Fitting an antibody to a polar patch on a CopG family regulator

A polar surface is an awkward thing to bind. Its side chains already have water for company, so an antibody has to replace the hydrogen bonds it displaces, with little greasy surface to pay for any mismatch. That is the problem posed by this site on a bacterial CopG family transcriptional regulator, where helices and loops present acids, bases, serines, glycines and a glutamine.

The target sequence, possibly one domain of the protein: MEQRIGIVAIIIDRPASVADVNLILHEHADLIVGRMGLPKAAPGIAVISLVVLGYQDKISSLSGKLGQVSGVVCNTVYSKHRVDA

The starting antibody Fv: VH: DVQLQESGPSLVKPSQTLSLTCSVTGDSVENHRWSWIRKFPGNRLEYMGFVYNPEEINYNPSLKSRISITRDTSKNQYYLDLNSVTTEDTATYYCANFLYGYWGQGTLVTVSA VL: DIVLTQSPATLSVTPGNSVSLSCRASQSVLDLLHWYQQKSHESPRLLIKYASSRMSGIPSRFSGSGSGTDFTLSINSVETEDFGMYFCQQVKSLPHTFGGGTKLEIK

Modelled complex:
Amino acid sequence: MEQRIGIVAIIIDRPASVADVNLILHEHADLIVGRMGLPKAAPGIAVISLVVLGYQDKISSLSGKLGQVSGVVCNTVYSKHRVDA
Amino acid sequence: DVQLQESGPSLVKPSQTLSLTCSVTGDSVENHRWSWIRKFPGNRLEYMGFVYNPEEINYNPSLKSRISITRDTSKNQYYLDLNSVTTEDTATYYCANFLYGYWGQGTLVTVSA
Amino acid sequence: DIVLTQSPATLSVTPGNSVSLSCRASQSVLDLLHWYQQKSHESPRLLIKYASSRMSGIPSRFSGSGSGTDFTLSINSVETEDFGMYFCQQVKSLPHTFGGGTKLEIK
Repeated sequence: MEQRIGIVAIIIDRPASVADVNLILHEHADLIVGRMGLPKAAPGIAVISLVVLGYQDKISSLSGKLGQVSGVVCNTVYSKHRVDA
Repeated sequence: DVQLQESGPSLVKPSQTLSLTCSVTGDSVENHRWSWIRKFPGNRLEYMGFVYNPEEINYNPSLKSRISITRDTSKNQYYLDLNSVTTEDTATYYCANFLYGYWGQGTLVTVSA
Repeated sequence: DIVLTQSPATLSVTPGNSVSLSCRASQSVLDLLHWYQQKSHESPRLLIKYASSRMSGIPSRFSGSGSGTDFTLSINSVETEDFGMYFCQQVKSLPHTFGGGTKLEIK
């Protein structure tokens, strides 16, 4: 498996969930090349956008764990290009 | 400190509806996905479904036509209704949250004539 | 549904020895797999989440490993309080299925 670069879009509509999201992101910090966060993108809504680089099964694990958190919706868009580490 | 406690009848007759309540203390029922799990004689565990809110509910396809899971935020409770029970529904029923590993004590429900 | 097969069904061990419990999935669940302990007349206790993350308060003699389809729960130097049932659960796909369990008993 080759490494993939992608974007993980995270929308959080339950403010109490932000702490759980941040713990998951910390545990997967090795995948995260960049992060943009808007803690109040709208009333009661936080948004996080990640640039990720890693094996697809690792990125899928990250998004699967994020999806377990209540009030969290996430989606991943991958580049068509492979990336050699 | 989060605690879950099941309550309901211990004996239900075949063809009736099994109705259970899970009381949540130490957290709001609005905050998490809350599941029902059952353990059959012989130690087999079965995921039955979860509720988060009226728009996000999941049921095990094996139970889909018979199961309803709902919540009441004012009482801080969530509920299981299982219709048309048979003796094969005899089990210990648990309420649970998987993300944090909270489980109730379990309640044995026997389906018998 | 994803089927989880636990083996062996029963494992007899003398306290102080180490054991490994197996959980095999019918298709990849990535690392989205949990391990539970259940003693007689108690509710399940979450030991390990996401294949290898030990829950707070769980003794360090418990560890989990694996990803994809093959997972192992290891108990180093089994203690008398460790006897009971052990279950794996996948949380990759709904319905979240459980394995059939391994009974750990005194030899």

Every structure and binding outcome here is computed, and nothing has been measured. Numbering runs sequentially along each chain, without an antibody numbering scheme. Antibody residues are marked heavy or light, and the rest belong to the target. Each design is built on and compared with the working design, the best so far.

The first design combines heavy N31E and R33W, and it is expected to be a much weaker binder. In CDR-H1, heavy Asn31 hydrogen bonds to the target's Arg14, while heavy Arg33 bonds to the backbone of Gly67 and Gln68. Glutamate looks like a natural partner for Arg14, but tryptophan cannot copy arginine's long reach and spread of donors. The variant has no reliable pose, so the cause stays uncertain.

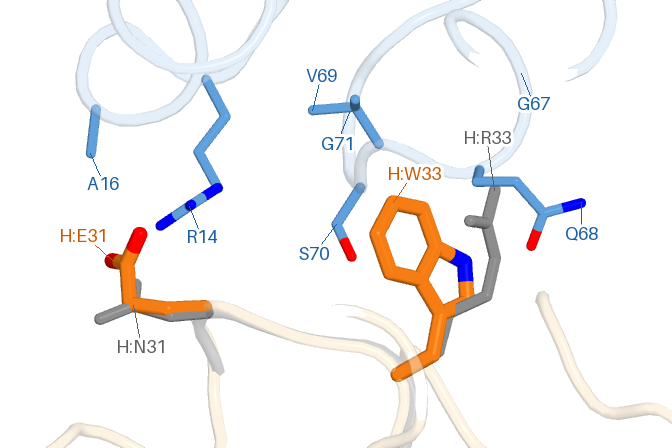
Heavy N31E and R33W overlaid on the earlier pose near Arg14 and Gly67 to Gly71, with old side chains gray, new ones orange and target residues blue. In every panel, a dashed line is a polar contact in that particular model; some don't hold up in repeat predictions, and the text doesn't count them.

Heavy L99V with light Y50H leaves predicted binding essentially unchanged. In CDR-H3, heavy Leu99 rests against Val69, and the shorter valine meets Gln68 instead. In CDR-L2, histidine keeps the tyrosine's contact with Lys65 and adds a hydrogen bond to Gln68. That bond brings no net gain, perhaps because it only replaces one to water. Neither edit is kept.

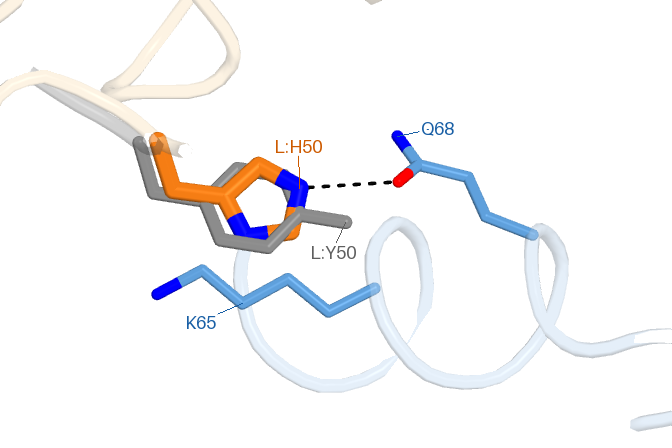
Light Y50H beside Lys65 and Gln68.

For light D31S with V91Q, the predicted effect is strongly negative. Light Asp31, in CDR-L1, forms a salt bridge with Lys65 and a hydrogen bond to Ser61. Serine gives up the charge, a plausible reason why no convincing complex emerges. Light Val91 bonds to Gln68 through its backbone, which glutamine could also do in principle, though the new side chain may bring its own cost.

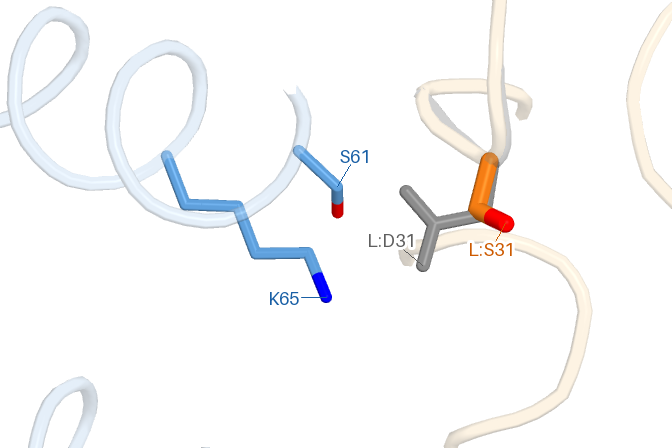
Light D31S overlaid on the earlier pose, with Ser61 and Lys65.

Light L32E and H96Y together are predicted to destabilize the complex severely. Light Leu32 lies against Lys65, and light His96, in CDR-L3, only grazes Gln68. An acid next to a lysine is tempting, but lysine also has a hydrocarbon stem that suits leucine, and a new charge would sit next to light Asp31. With the pose unresolved, neither edit can be judged alone.

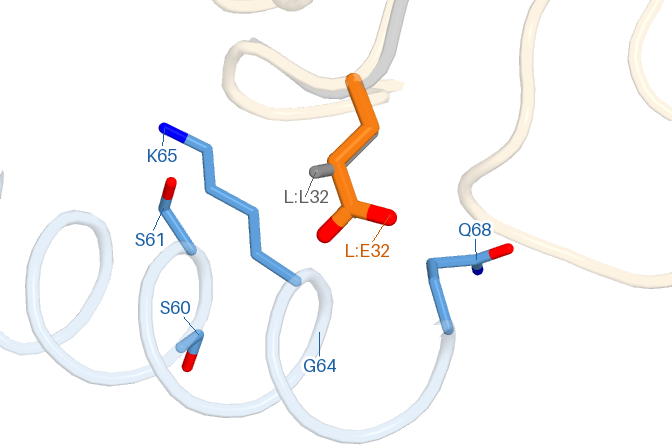
Light L32E overlaid on the earlier pose, near Ser61, Gly64 and Lys65.

Pairing light L32Y with Y50P is expected to give a far weaker binder. Both original residues press against Lys65. Tyrosine asks for more room than leucine, while proline removes a broad ring and constrains the CDR-L2 backbone. Either could spoil the fit around the lysine, and the model finds no dependable placement.

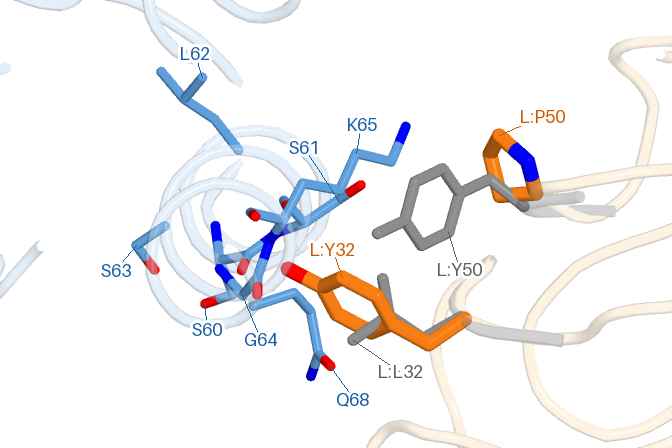
Light L32Y and Y50P overlaid on the earlier pose, along Ser60 to Lys65 and Gln68.

With heavy P54E and E56D, the predicted effect is neutral. These CDR-H2 positions make no lasting contact with the target before or after, which probably explains why an added negative charge matters so little. The working design stays the same.

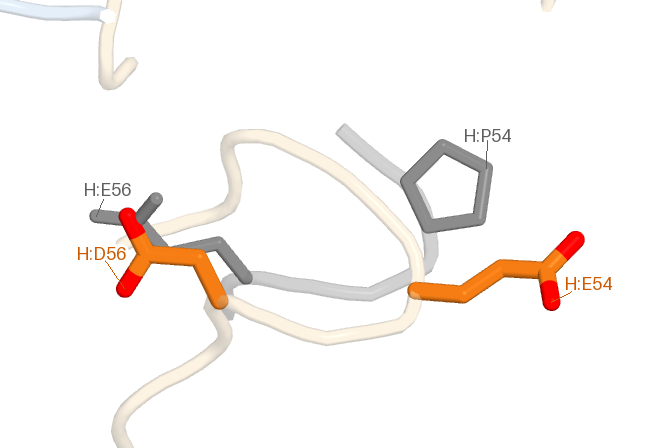
Heavy P54E and E56D, with no target residue close enough to draw.

Light L30F plus Y50Q has a large negative predicted effect. Phenylalanine sits against Asp57 and Ser60 just as light Leu30 does, and glutamine still meets Lys65 in place of light Tyr50. Since the partners are unchanged, the contacts do not explain the drop. Touching the same residues need not mean fitting them equally well.

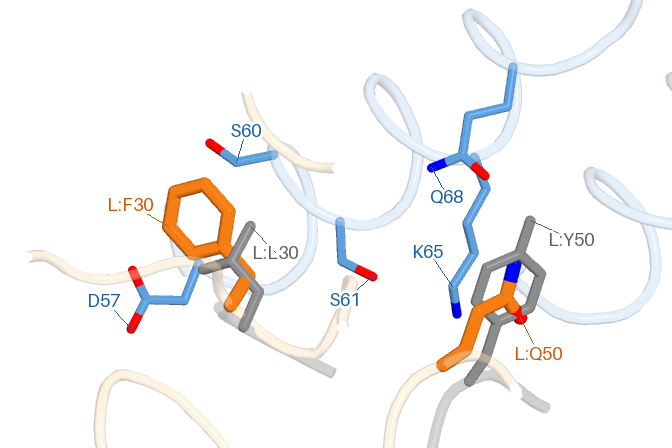
Light L30F and Y50Q, with Asp57, Ser60, Ser61, Lys65 and Gln68.

Heavy Y100W with light D31V is predicted to destabilize the complex sharply. Heavy Tyr100, in CDR-H3, leans on Asp20 and hydrogen bonds to it. Tryptophan is larger and holds its donor in a different place, while valine can replace neither the salt bridge to Lys65 nor the bond to Ser61. Disturbing both polar attachments may be why the pose becomes uncertain.

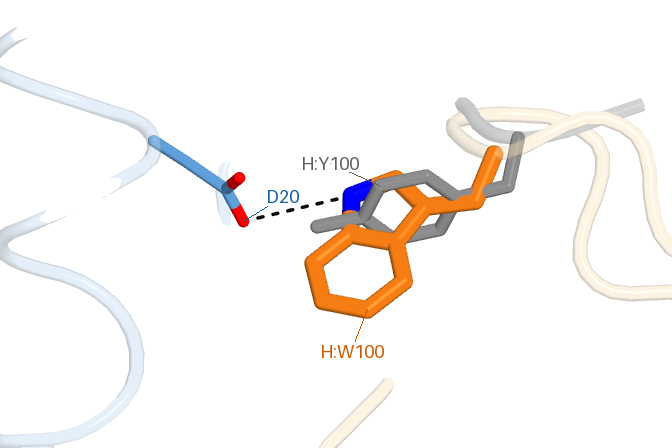
Heavy Y100W beside Asp20.

A design carrying light L30Y and L32Y is expected to be a much weaker binder. The two leucines flank light Asp31 and lie along the target helix, one at Asp57 and Ser60, the other at Lys65. No trustworthy pose is found with the tyrosines. Aromatic rings at either position have so far accompanied losses, suggesting that space here is limited.

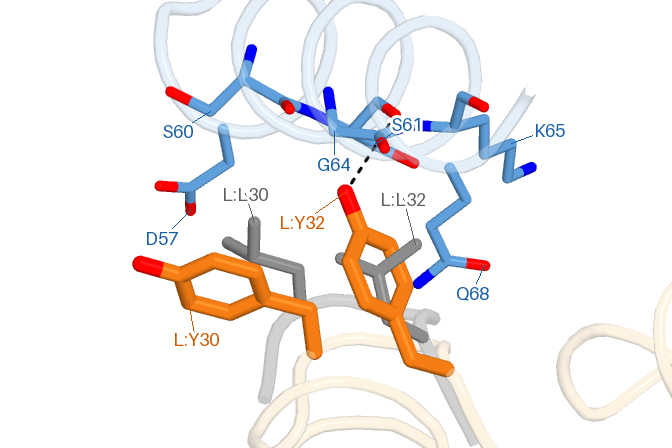
Light L30Y and L32Y along Asp57, Ser60, Ser61, Gly64 and Lys65.

The predicted effect of heavy Y100F with light D31S is heavily negative. Phenylalanine keeps the ring but lacks the hydroxyl for Asp20, and serine lacks the charge for Lys65. The antibody again has no well-defined placement. Every design without light Asp31 has fared badly, which suggests that the salt bridge matters, although that residue is never changed alone.

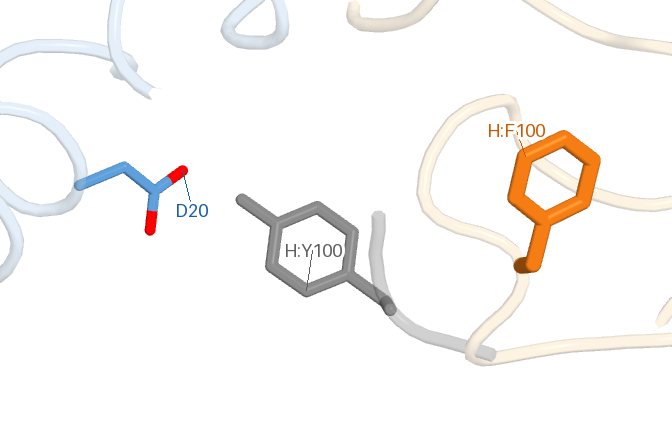
Heavy Y100F overlaid on the earlier pose, with Asp20.

Heavy R33M and Y52R are predicted to destabilize the complex substantially. Methionine touches Gln68 but cannot make arginine's hydrogen bonds to the target backbone. In CDR-H2, heavy Tyr52 covers Ser70 and Gly71, whereas the new arginine meets only Ser70. The antibody shifts, and heavy Asn31 loses its backbone bond to Arg14, so the cost seems to spread beyond the edited positions.

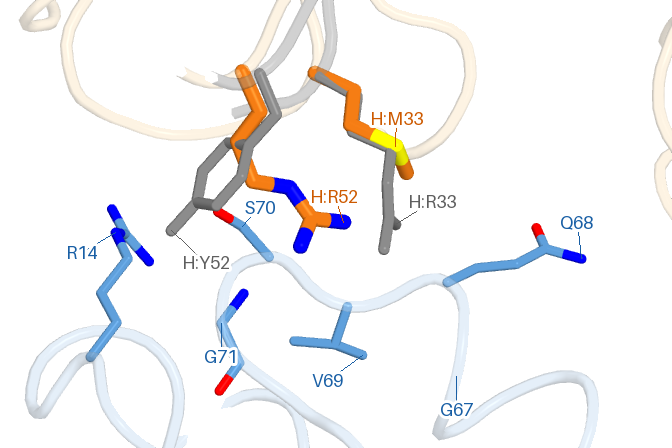
Heavy R33M and Y52R, with Arg14 and Gly67 to Gly71.

Heavy Y100R with light Y50E is expected to be a far weaker binder. On paper the charges match, with arginine near Asp20 and glutamate near Lys65. Yet both tyrosines lose their ring contacts, and no credible pose forms. One reading is that flexible, well-hydrated charges cannot repay the loss of those shaped surfaces.

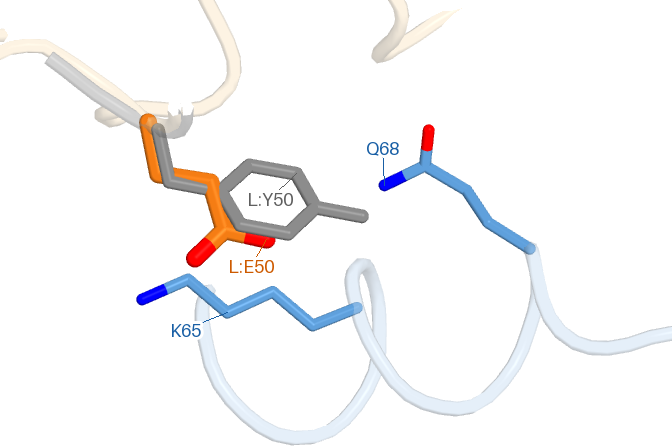
Light Y50E near Lys65 and Gln68.

For heavy R33Y with Y100N, the predicted effect is large and negative. Tyrosine is a poor mimic of the arginine that bonds to the Gly67 and Gln68 backbone, and asparagine may be too short to reach Asp20. Both new residues can donate hydrogen bonds, but the lack of a settled pose suggests that donor placement matters too.

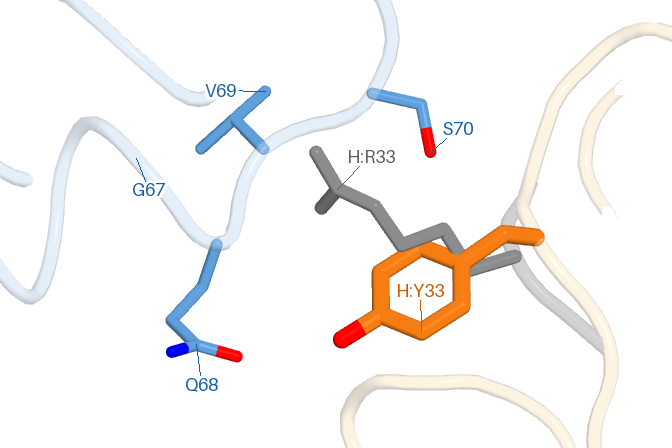
Heavy R33Y overlaid on the earlier pose, with Gly67 to Ser70.

Light V91L with H96Y is predicted to stabilize the complex. Both CDR-L3 edits converge on Gln68. Leucine keeps the backbone hydrogen bond and adds side-chain packing, while the longer tyrosine turns histidine's glancing contact into a hydrogen bond. Giving glutamine both a nonpolar neighbor and a polar partner probably accounts for the gain. H96Y also appeared with light L32E, which now looks the likelier culprit in that loss. Both edits enter the working design.

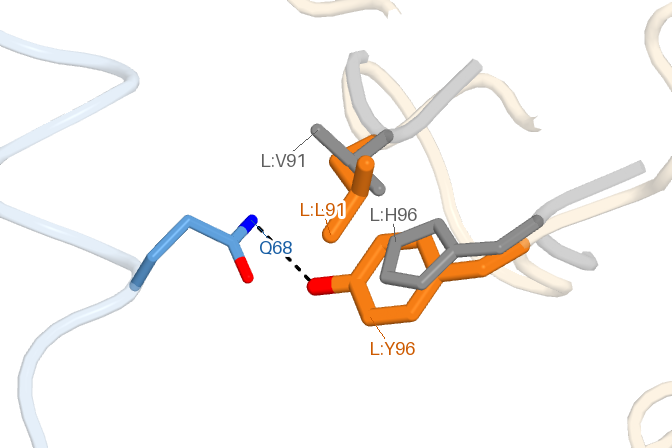
Light V91L and H96Y around Gln68.

Heavy Y100G with light L30I has a strongly negative predicted effect. Glycine gives up the bond to Asp20, and isoleucine trades contact with Asp57 for Ser61. Light Leu32 loses Lys65, and light Tyr96 loses its bond to Gln68. Heavy Phe98 and light Tyr50 pick up contacts with Gln68, apparently too little to compensate.

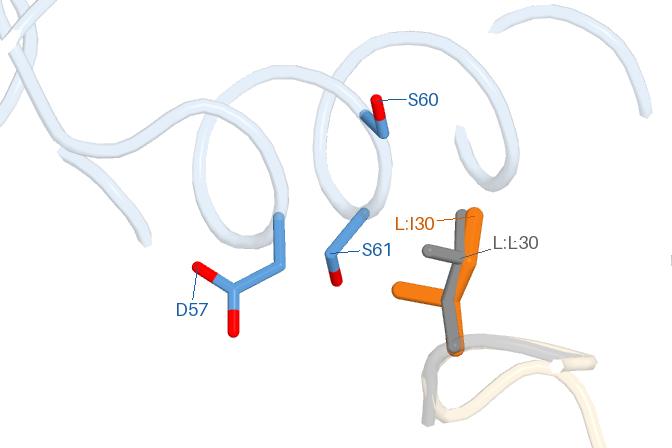
Light L30I with Asp57, Ser60 and Ser61.

The design with heavy Y52D and L99V is expected to be a stronger binder. Aspartate gives up contact with Gly71 but stays against Ser70 and now hydrogen bonds to it, a good match of carboxylate and hydroxyl. Valine settles against Gln68, where leucine only brushes Gln68 and Val69. The gain comes even though heavy Arg33 loses its bonds to Gln68 and Ser70. L99V was part of a neutral pair earlier, but in a different setting, so credit cannot be divided. Both edits join the working design.

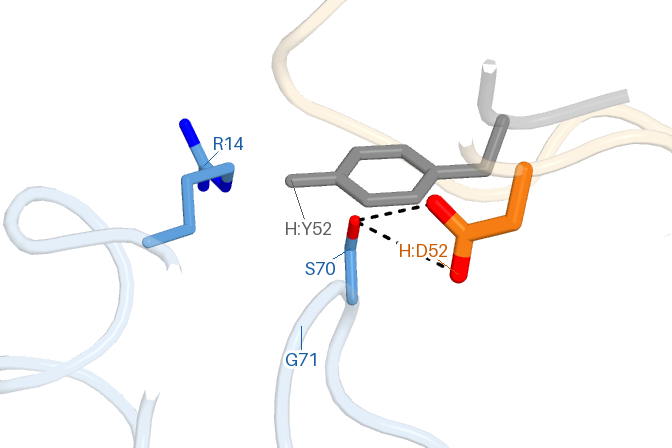
Heavy Y52D with Arg14, Ser70 and Gly71.

Heavy V99L with Y100G is predicted to destabilize the complex. The restored leucine hardly meets Gln68, and glycine again abandons Asp20. Light Leu91 loses its packing and light Tyr96 its bond at Gln68, and light Leu32 leaves Gly64, while heavy Arg33, heavy Phe98 and light Tyr50 gain Gln68 contacts. Both glycine designs show a similar reshuffle, hinting that heavy Tyr100 helps hold the wider interface in place. The edits are dropped.

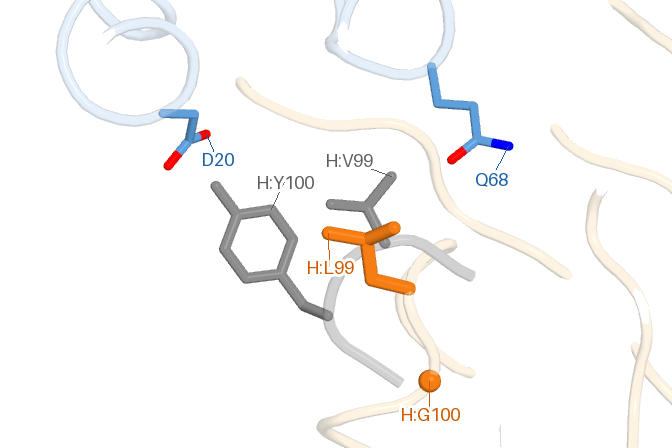
Heavy V99L and Y100G, with Asp20 and Gln68.

The best design overall carries heavy Y52D and L99V with light V91L and H96Y. It has a confidently modelled interface and is expected to be a much stronger binder than the start.

Its sequence: VH: DVQLQESGPSLVKPSQTLSLTCSVTGDSVENHRWSWIRKFPGNRLEYMGFVDNPEEINYNPSLKSRISITRDTSKNQYYLDLNSVTTEDTATYYCANFVYGYWGQGTLVTVSA VL: DIVLTQSPATLSVTPGNSVSLSCRASQSVLDLLHWYQQKSHESPRLLIKYASSRMSGIPSRFSGSGSGTDFTLSINSVETEDFGMYFCQQLKSLPYTFGGGTKLEIK

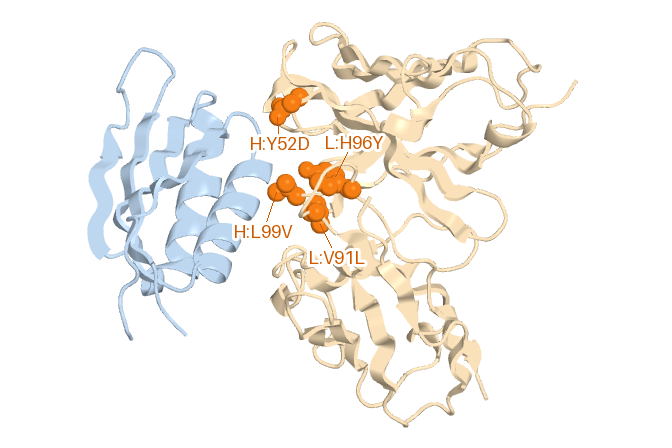
The whole final complex, with the target pale blue, the binder pale orange and side chains that differ from the start as orange spheres.

The predictions favor a binder that surrounds Gln68, with leucine at light 91 and valine at heavy 99 for packing, and tyrosine at light 96 for a hydrogen bond. Along the same helix, they favor an acid at light 31 for Lys65 and Ser61, flanked by leucines at light 30 and 32, with a ring at light 50 against the lysine. On the heavy side, the preferred set is Asn31 for Arg14, Arg33 for the Gly67 backbone, a short acid at 52 for Ser70, and Tyr100 for Asp20.

Because the edits come in pairs, these preferences are inferences. The predictions argue against removing the light 31 charge, putting aromatic rings at light 30 or 32, replacing heavy Arg33 or Tyr100, and adding charges simply because an opposite one lies nearby. They lean toward keeping the existing polar attachments and refining the fit around Gln68 and Ser70.